# A helical minibinder on an HRDC domain-containing protein

The starting binder covered a surface made of an exposed β-sheet face, the helix beside it and a separate helical patch. Aromatic and aliphatic side chains lay there among charged ones. The target was an HRDC domain-containing protein from Pseudomonadota, and the binder was a 76-residue miniprotein with two helices joined by a loop.

Target sequence: MKQKFFRIPVANPEGIEADLNAFCDQHRVSNVDKQFVADAANSFWAVCVTWSDNEGSLAGSSFKRTTNPKTGKIDYKEVLNDDDFIVFSRLRELRKNIAERDGIAAYNVFTNEQLAAIVQRRISSKTALMEVDGIGQTRADKYGDAFLECLQTLVVPNPANETHPDHP

Starting binder sequence: SAAEIREIEEQIEGLELAYPLDIRLTRRLGRKMFGDDEEDYLDFLMQEKGQPIGILARLAVARRELRRLRRRSRRQ

The predicted pose of the binder on its target:
Amino acid sequence: MKQKFFRIPVANPEGIEADLNAFCDQHRVSNVDKQFVADAANSFWAVCVTWSDNEGSLAGSSFKRTTNPKTGKIDYKEVLNDDDFIVFSRLRELRKNIAERDGIAAYNVFTNEQLAAIVQRRISSKTALMEVDGIGQTRADKYGDAFLECLQTLVVPNPANETHPDHP
Amino acid sequence: SAAEIREIEEQIEGLELAYPLDIRLTRRLGRKMFGDDEEDYLDFLMQEKGQPIGILARLAVARRELRRLRRRSRRQ
């Protein structure tokens, strides 16, 4: 397990960004960690790439990853606004917990398309939940209450968030 | 206080400058690492440390704190 660090300035990232991309193309990357470091005009991303070189032996030749980028896949970060993306992310977390608890695949709870529809349509009742394509009575009865409850705690219907006293 | 407000404003500015880069890097690297695997790609996008969700969460917290401080300052 090897690590390589990059310091990518937010003001002029393009050179280091290109170096990072080239490195990741040349190696088998198992993880990328990024941390924003605030330093006024000198703010930067600290990036740690974890990679492996299994005795330099990688026979990485045979699998033809098509160069067709799956740009046709739904990029939920582009489709959902920032607030909806946060809610979508929380619903995916809940789905993962339920799937793990019940020993089933996550898509057997609700698919990503169904979760996105729930978020975009502001669904707040079980009746509305069943109007989402592919969500029937069984899944609405089994999982719907958990998701509706989660949505109630995440959606901020109030324009003011400071009705609670601040704690010194 | 005015000092607290300025500190939060500076934090928000830094995060706003960092965010477009985070999106670009995360999207590009996620596609390269995970290709067609939508679940792994989405999990990568949604990790908190140095991923778009992490920056968005920090912005949301900082913006909420700024509104709180400004409201208290005006109500005093």

All structures and outcomes here were computed, and none was checked by experiment. Each variant was made from the best design so far, called the baseline, and compared with it. Swaps always refer to binder positions.

## 1. E39L

The calculation strongly disfavored E39L. In the binder's second helix, Glu39 had formed salt bridges with target Arg92 and Arg95 and a hydrogen bond with Asn112. Leucine could supply neither, and the variant had no reliable pose. This basic patch probably needed a carboxylate partner.

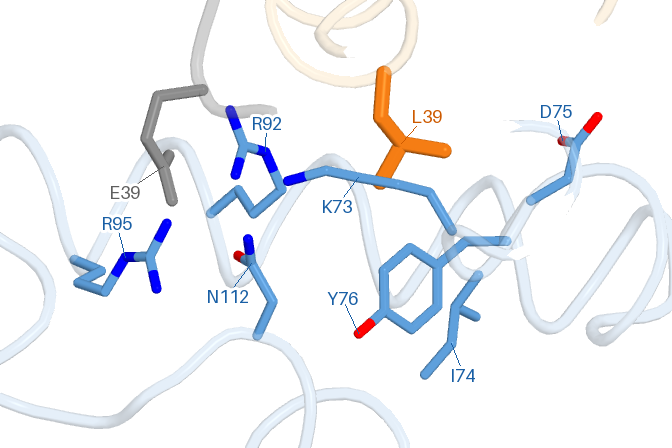
E39L overlaid on the baseline pose near Arg92, Arg95 and Asn112, with the old side chain gray, the new one orange and target residues blue. These views use one predicted model apiece and draw its polar contacts as dashes; the discussion ignores those that don't recur across predictions.

## 2. A18G and D36N

Together, A18G and D36N scored far below the baseline. Ala18, in the first helix, had rested on target Phe36 and Trp45, its backbone hydrogen-bonded to Trp45. Loop residue Asp36 had only grazed target Arg65 and Lys73. Glycine removes a methyl group and loosens helices, a plausible cost, but the swaps were not separated and their placement was uncertain.

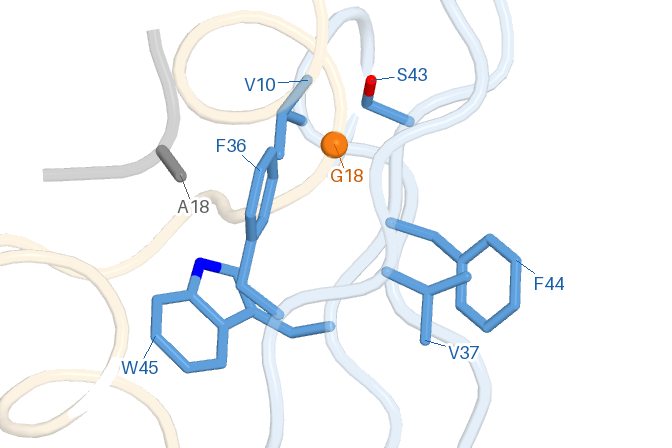
A18G laid onto the baseline pose beside target Val10, Phe36 and Trp45.

## 3. M33L and D36N

Computed binding went down with M33L and D36N. Met33, late in the first helix, had packed against target Val29 and Val32, and branched leucine may have fitted them less well. With the loop also changed and no dependable pose, the cause remained open.

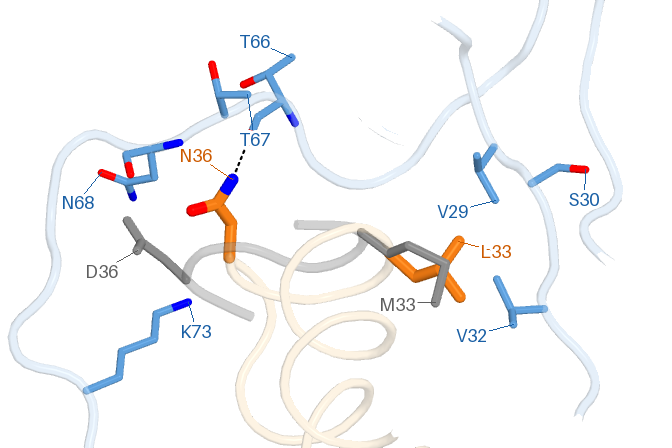
M33L and D36N near target Val29, Val32, Thr67 and Lys73.

## 4. I53L

I53L was predicted to destabilize the complex. Ile53, in the second helix, had leaned on target Phe85. Leucine is equally large but branches farther from the backbone, so shape may have mattered, although the model could not place the variant with confidence.

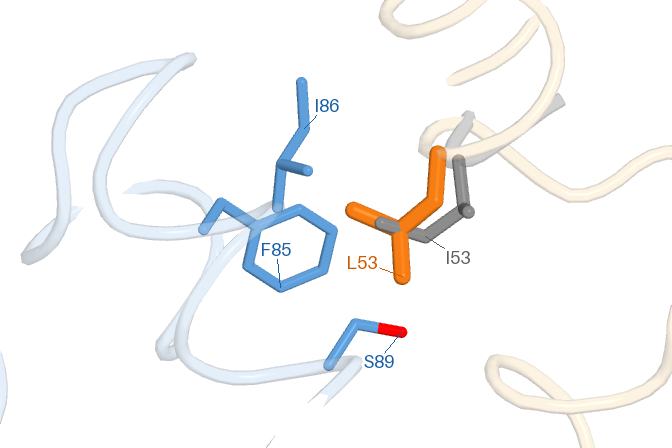
I53L superimposed on the baseline pose by target Phe85, Ile86 and Ser89.

## 5. Q51H

The predicted effect of Q51H was strongly negative. From the second helix, Gln51 had hydrogen-bonded to Lys34 on the target's sheet. A shorter, stiffer histidine may have been unable to reproduce that geometry; no trustworthy pose emerged to confirm this.

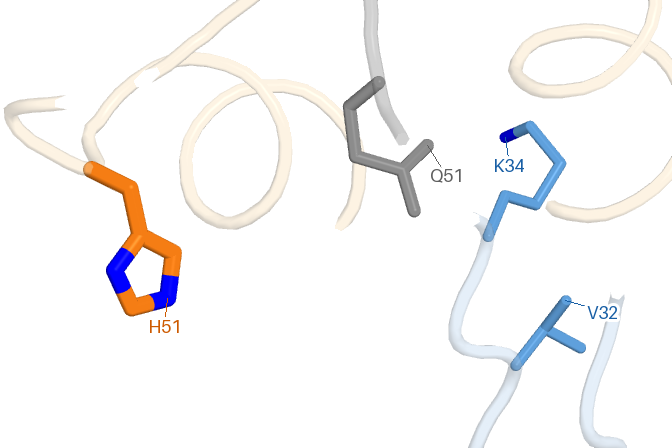
Q51H overlaid on the baseline pose near target Val32 and Lys34.

## 6. K32F and M33L

Combining K32F with M33L sent computed binding sharply down, and the binder's position became uncertain. Binder Lys32 had brushed target Asp25, while Met33 had covered Val29 and Val32. Phenylalanine removed a positive charge near an acid and added bulk. M33L had now appeared in two losing pairs, but never alone.

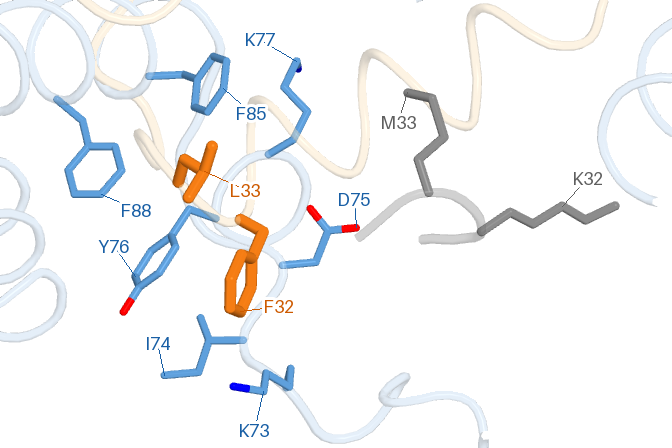
K32F and M33L laid onto the baseline pose, with target Lys73, Tyr76, Phe85 and Phe88.

## 7. G14A

G14A scored below the baseline. Gly14, in the first helix, had made only glancing contact with target Phe36. Alanine usually suits a helix better, so its methyl may have crowded the approach to the sheet, but the pose was too uncertain to tell.

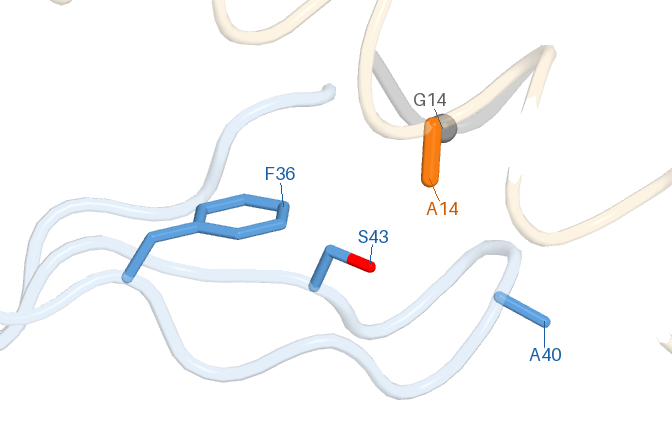
G14A beside target Phe36, Ala40 and Ser43.

## 8. P52L

The calculation strongly favored P52L, which became the baseline. Pro52, in the second helix, had scarcely reached target Lys77, and Leu52 made no lasting target contact. Instead, the pose shifted. Binder Leu17 gained packing on target Ala11, Leu21 on Val10 and Leu25 on Trp45. Binder Ala18 lost its packing on Trp45, Arg27 on Glu78 and Leu29 on Cys24.

The benefit was probably indirect. Proline lacks the backbone NH needed for helical hydrogen bonding, so replacing it may have let the second helix straighten and the binder settle differently.

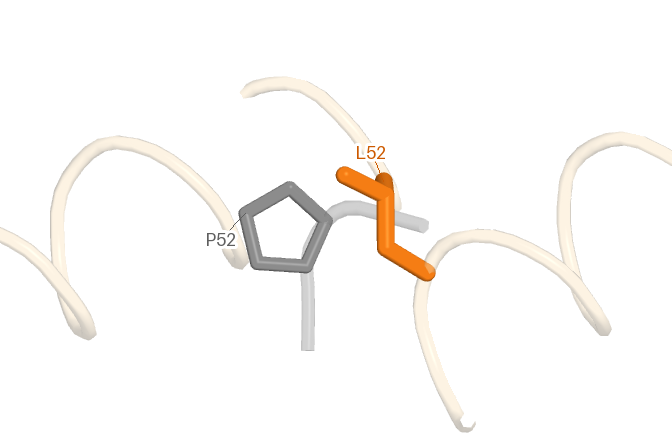
P52L with the earlier binder laid onto the variant's pose, and no target residue near enough to draw.

## 9. D22I and R24Y

D22I with R24Y was predicted to destabilize the complex severely. In the first helix, Asp22 had paired with target Lys34 and packed on Trp45, while Arg24 had paired with Glu17. Both charges were removed, and no reliable pose remained. Lost polar pairing was a likely cause, though neither swap could be singled out.

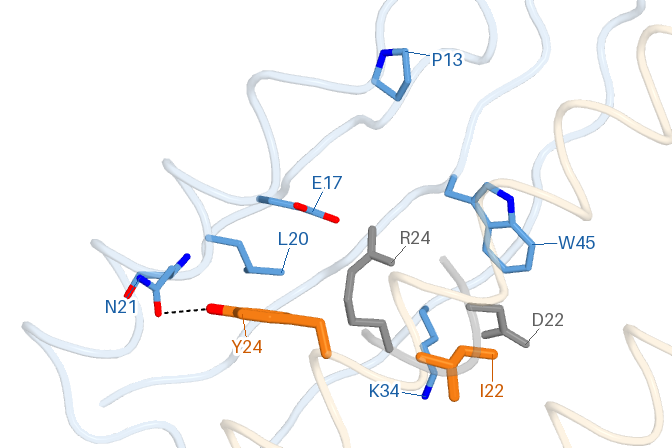
D22I and R24Y near target Glu17, Lys34 and Trp45.

## 10. L29Y

L29Y had a negative predicted effect. In the first helix, Leu29 had packed on target Leu20 and Val32. Tyrosine kept these partners, reached Cys24 and hydrogen-bonded to Asn21. Elsewhere, however, binder Leu25 left target Glu17, Phe34 left Thr111, and Lys32 lost its salt bridge with Asp25. The larger ring apparently made its contacts at its neighbors' expense.

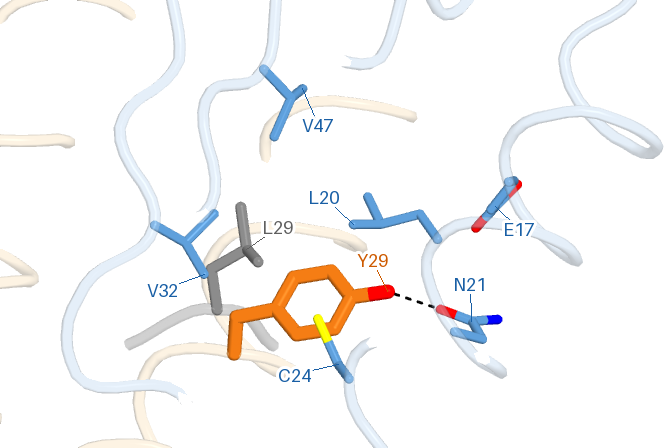
L29Y among target Leu20, Asn21, Cys24 and Val32.

## 11. A18V and F44V

The variant carrying A18V and F44V fell far below the baseline and could not be placed reliably. Ala18 had sat against target Phe36, and Phe44, in the second helix, now packed on Tyr107. Valine could have crowded the first site or underfilled the second, and it is a poor helix former at either.

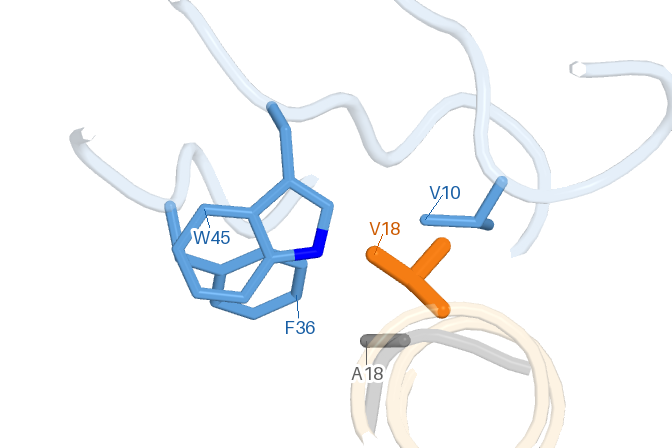
A18V superimposed on the baseline pose by target Val10, Phe36 and Trp45.

## 12. D22N

D22N left computed binding about level and was not kept. Asparagine replaced the salt bridge to target Lys34 with a hydrogen bond and still packed on Trp45, while a few contacts elsewhere came and went. A small polar partner for the lysine seemed sufficient, even without a charge.

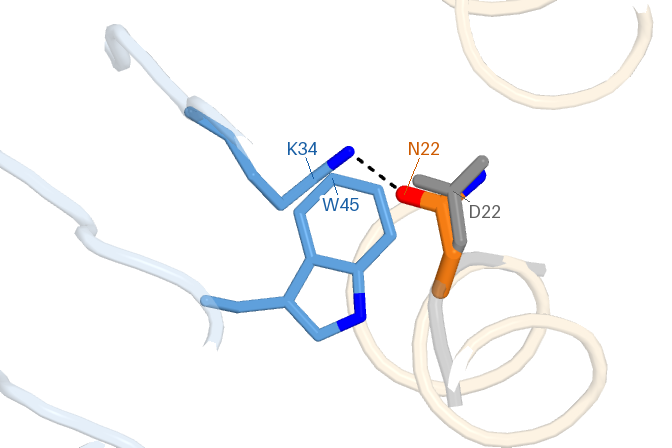
D22N beside target Lys34 and Trp45.

## 13. R58M

The calculation was essentially indifferent to R58M, so the baseline stood. Arg58, in the second helix, had packed on target Phe36, whereas methionine found no steady partner. Binder Asp36 and Gln47 gained hydrogen bonds to target Thr67 and Asn108, and Phe34 left Thr111. The arginine's contact was apparently dispensable or offset.

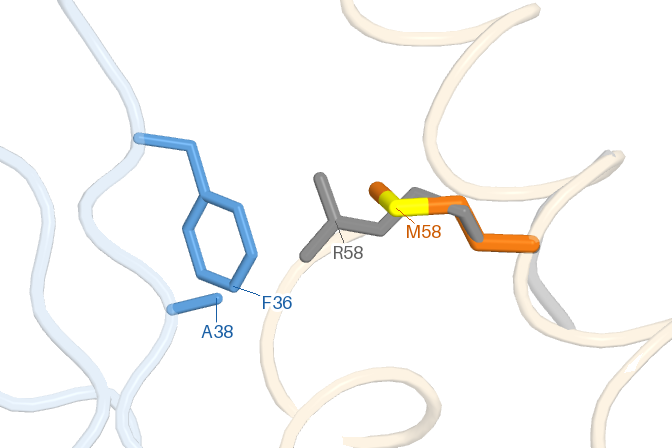
R58M near target Phe36 and Ala38.

## 14. F34Y

F34Y was disfavored by the calculation. At the end of the first helix, Phe34 had packed on target Tyr107 and Thr111, with a backbone hydrogen bond to Arg65. Tyrosine retained only Tyr107. Binder Lys32 also left target Cys24, Met33 left Val29, and Asp36 lost its backbone bond to Ile74, although Gln47 gained Ala105. The added hydroxyl, finding no partner on the target, may have displaced this whole corner.

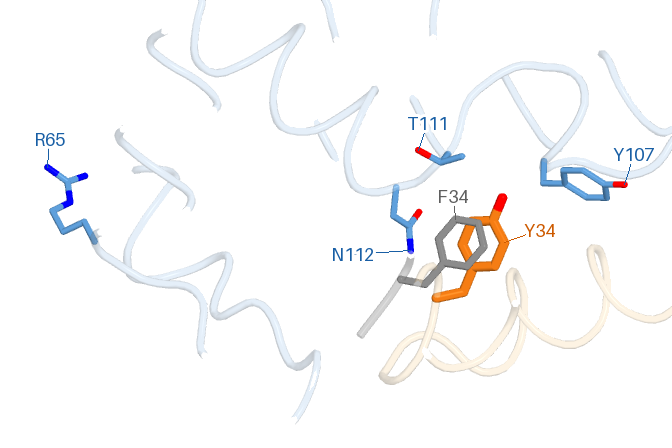
F34Y among target Arg65, Tyr107 and Thr111.

## 15. L21R and E48N

Computed binding dropped with L21R and E48N. In the first helix, Leu21 had packed on target Val10, Pro13 and Trp45. Arginine kept Trp45 and hydrogen-bonded to the backbone of Val10 and Ala11. In the second helix, Asn48 hardly reached target Lys34, formerly Glu48's salt-bridge partner. Despite some new contacts nearby, binder Leu17 lost its packing and Ala18 its bond to Trp45. Either poorer nonpolar cover or the lost ion pair could have been responsible.

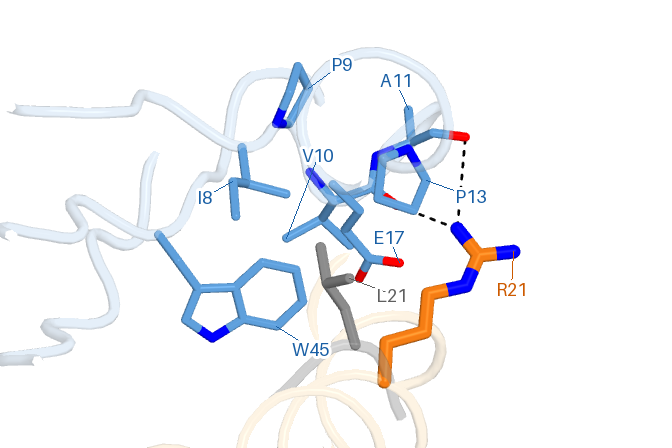
L21R near target Val10, Ala11, Pro13 and Trp45.

## 16. D36N and Q47S

D36N with Q47S scored above the baseline and replaced it. In the loop, Asp36 had packed on target Thr67, Gly72 and Lys73. Asn36 left Thr67, kept the backbone bond to Ile74 and added a hydrogen bond to the Gly72 backbone. In the second helix, Gln47 had only skimmed the target, whereas Ser47 hydrogen-bonded to Tyr107. Binder Asp43 gained packing on target Ala105 and bonds to the backbone of Ala106 and Tyr107, while Asp37 lost packing on Asn112.

The smaller serine may have let the helix draw closer, but neither swap was tested alone. D36N had earlier been in losing pairs, with other partners and before the pose shifted.

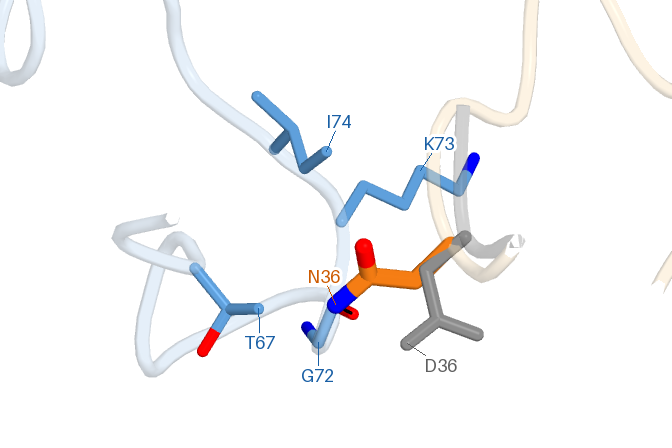
D36N beside target Thr67, Gly72, Lys73 and Ile74.

## 17. L25V and D43M

The predicted effect of L25V with D43M was strongly negative, and no credible pose was found. From the first helix, Leu25 had spanned target Ile8, Glu17, Lys34 and Trp45, a reach that valine probably lacked. Methionine was a poor substitute for Asp43's carboxylate in bonding to the backbone of target Ala106 and Tyr107. Either loss might have sufficed.

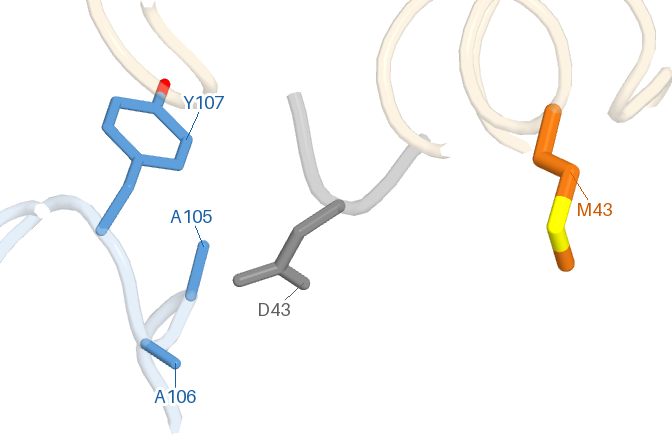
D43M laid onto the baseline pose by target Ala105, Ala106 and Tyr107.

## What the target asked of a binder

The best design was variant 16, carrying P52L, D36N and Q47S. It scored far above the start and had a confidently predicted interface.

Final binder sequence: SAAEIREIEEQIEGLELAYPLDIRLTRRLGRKMFGNDEEDYLDFLMSEKGQLIGILARLAVARRELRRLRRRSRRQ

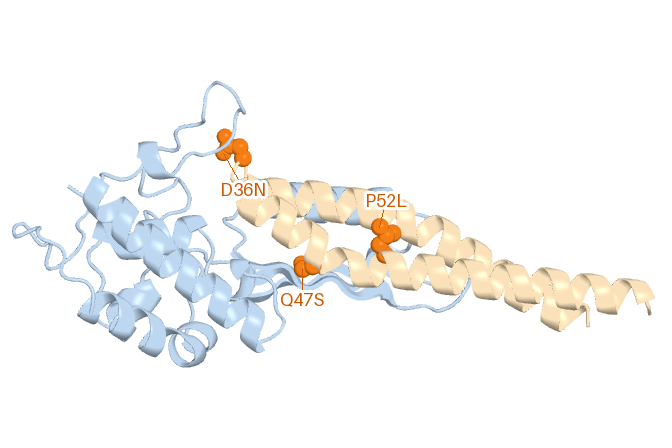
The final complex, with the target pale blue, the binder pale orange and the side chains changed from the start as orange spheres.

On the sheet side, the predictions favored nonpolar cover for target Val10, Pro13, Phe36 and Trp45, supplied by binder Leu15, Leu17, Leu21, Leu25 and Ile55, with small residues at 14 and 18. Binder Leu29 and Met33 covered target Val32, while Phe34 and Phe44 met Tyr107.

Polar target groups were best served by matching partners. Lys34 was ringed by binder Asp22, Thr26, Glu48 and Gln51, with asparagine tolerated at 22. Target Arg92 and Arg95 favored an acid at binder position 39, supported by Asp40. Short polar side chains at 36, 43 and 47 bonded to the target around Gly72 and Tyr107. Preferences inferred from paired swaps remained tentative.

The predictions argued against proline at 52, leucine at 39, histidine at 51, and tyrosine at 29 or 34. The largest computed gain came from a residue with no steady target contact, suggesting that the shape of the helices mattered alongside the side chains they presented.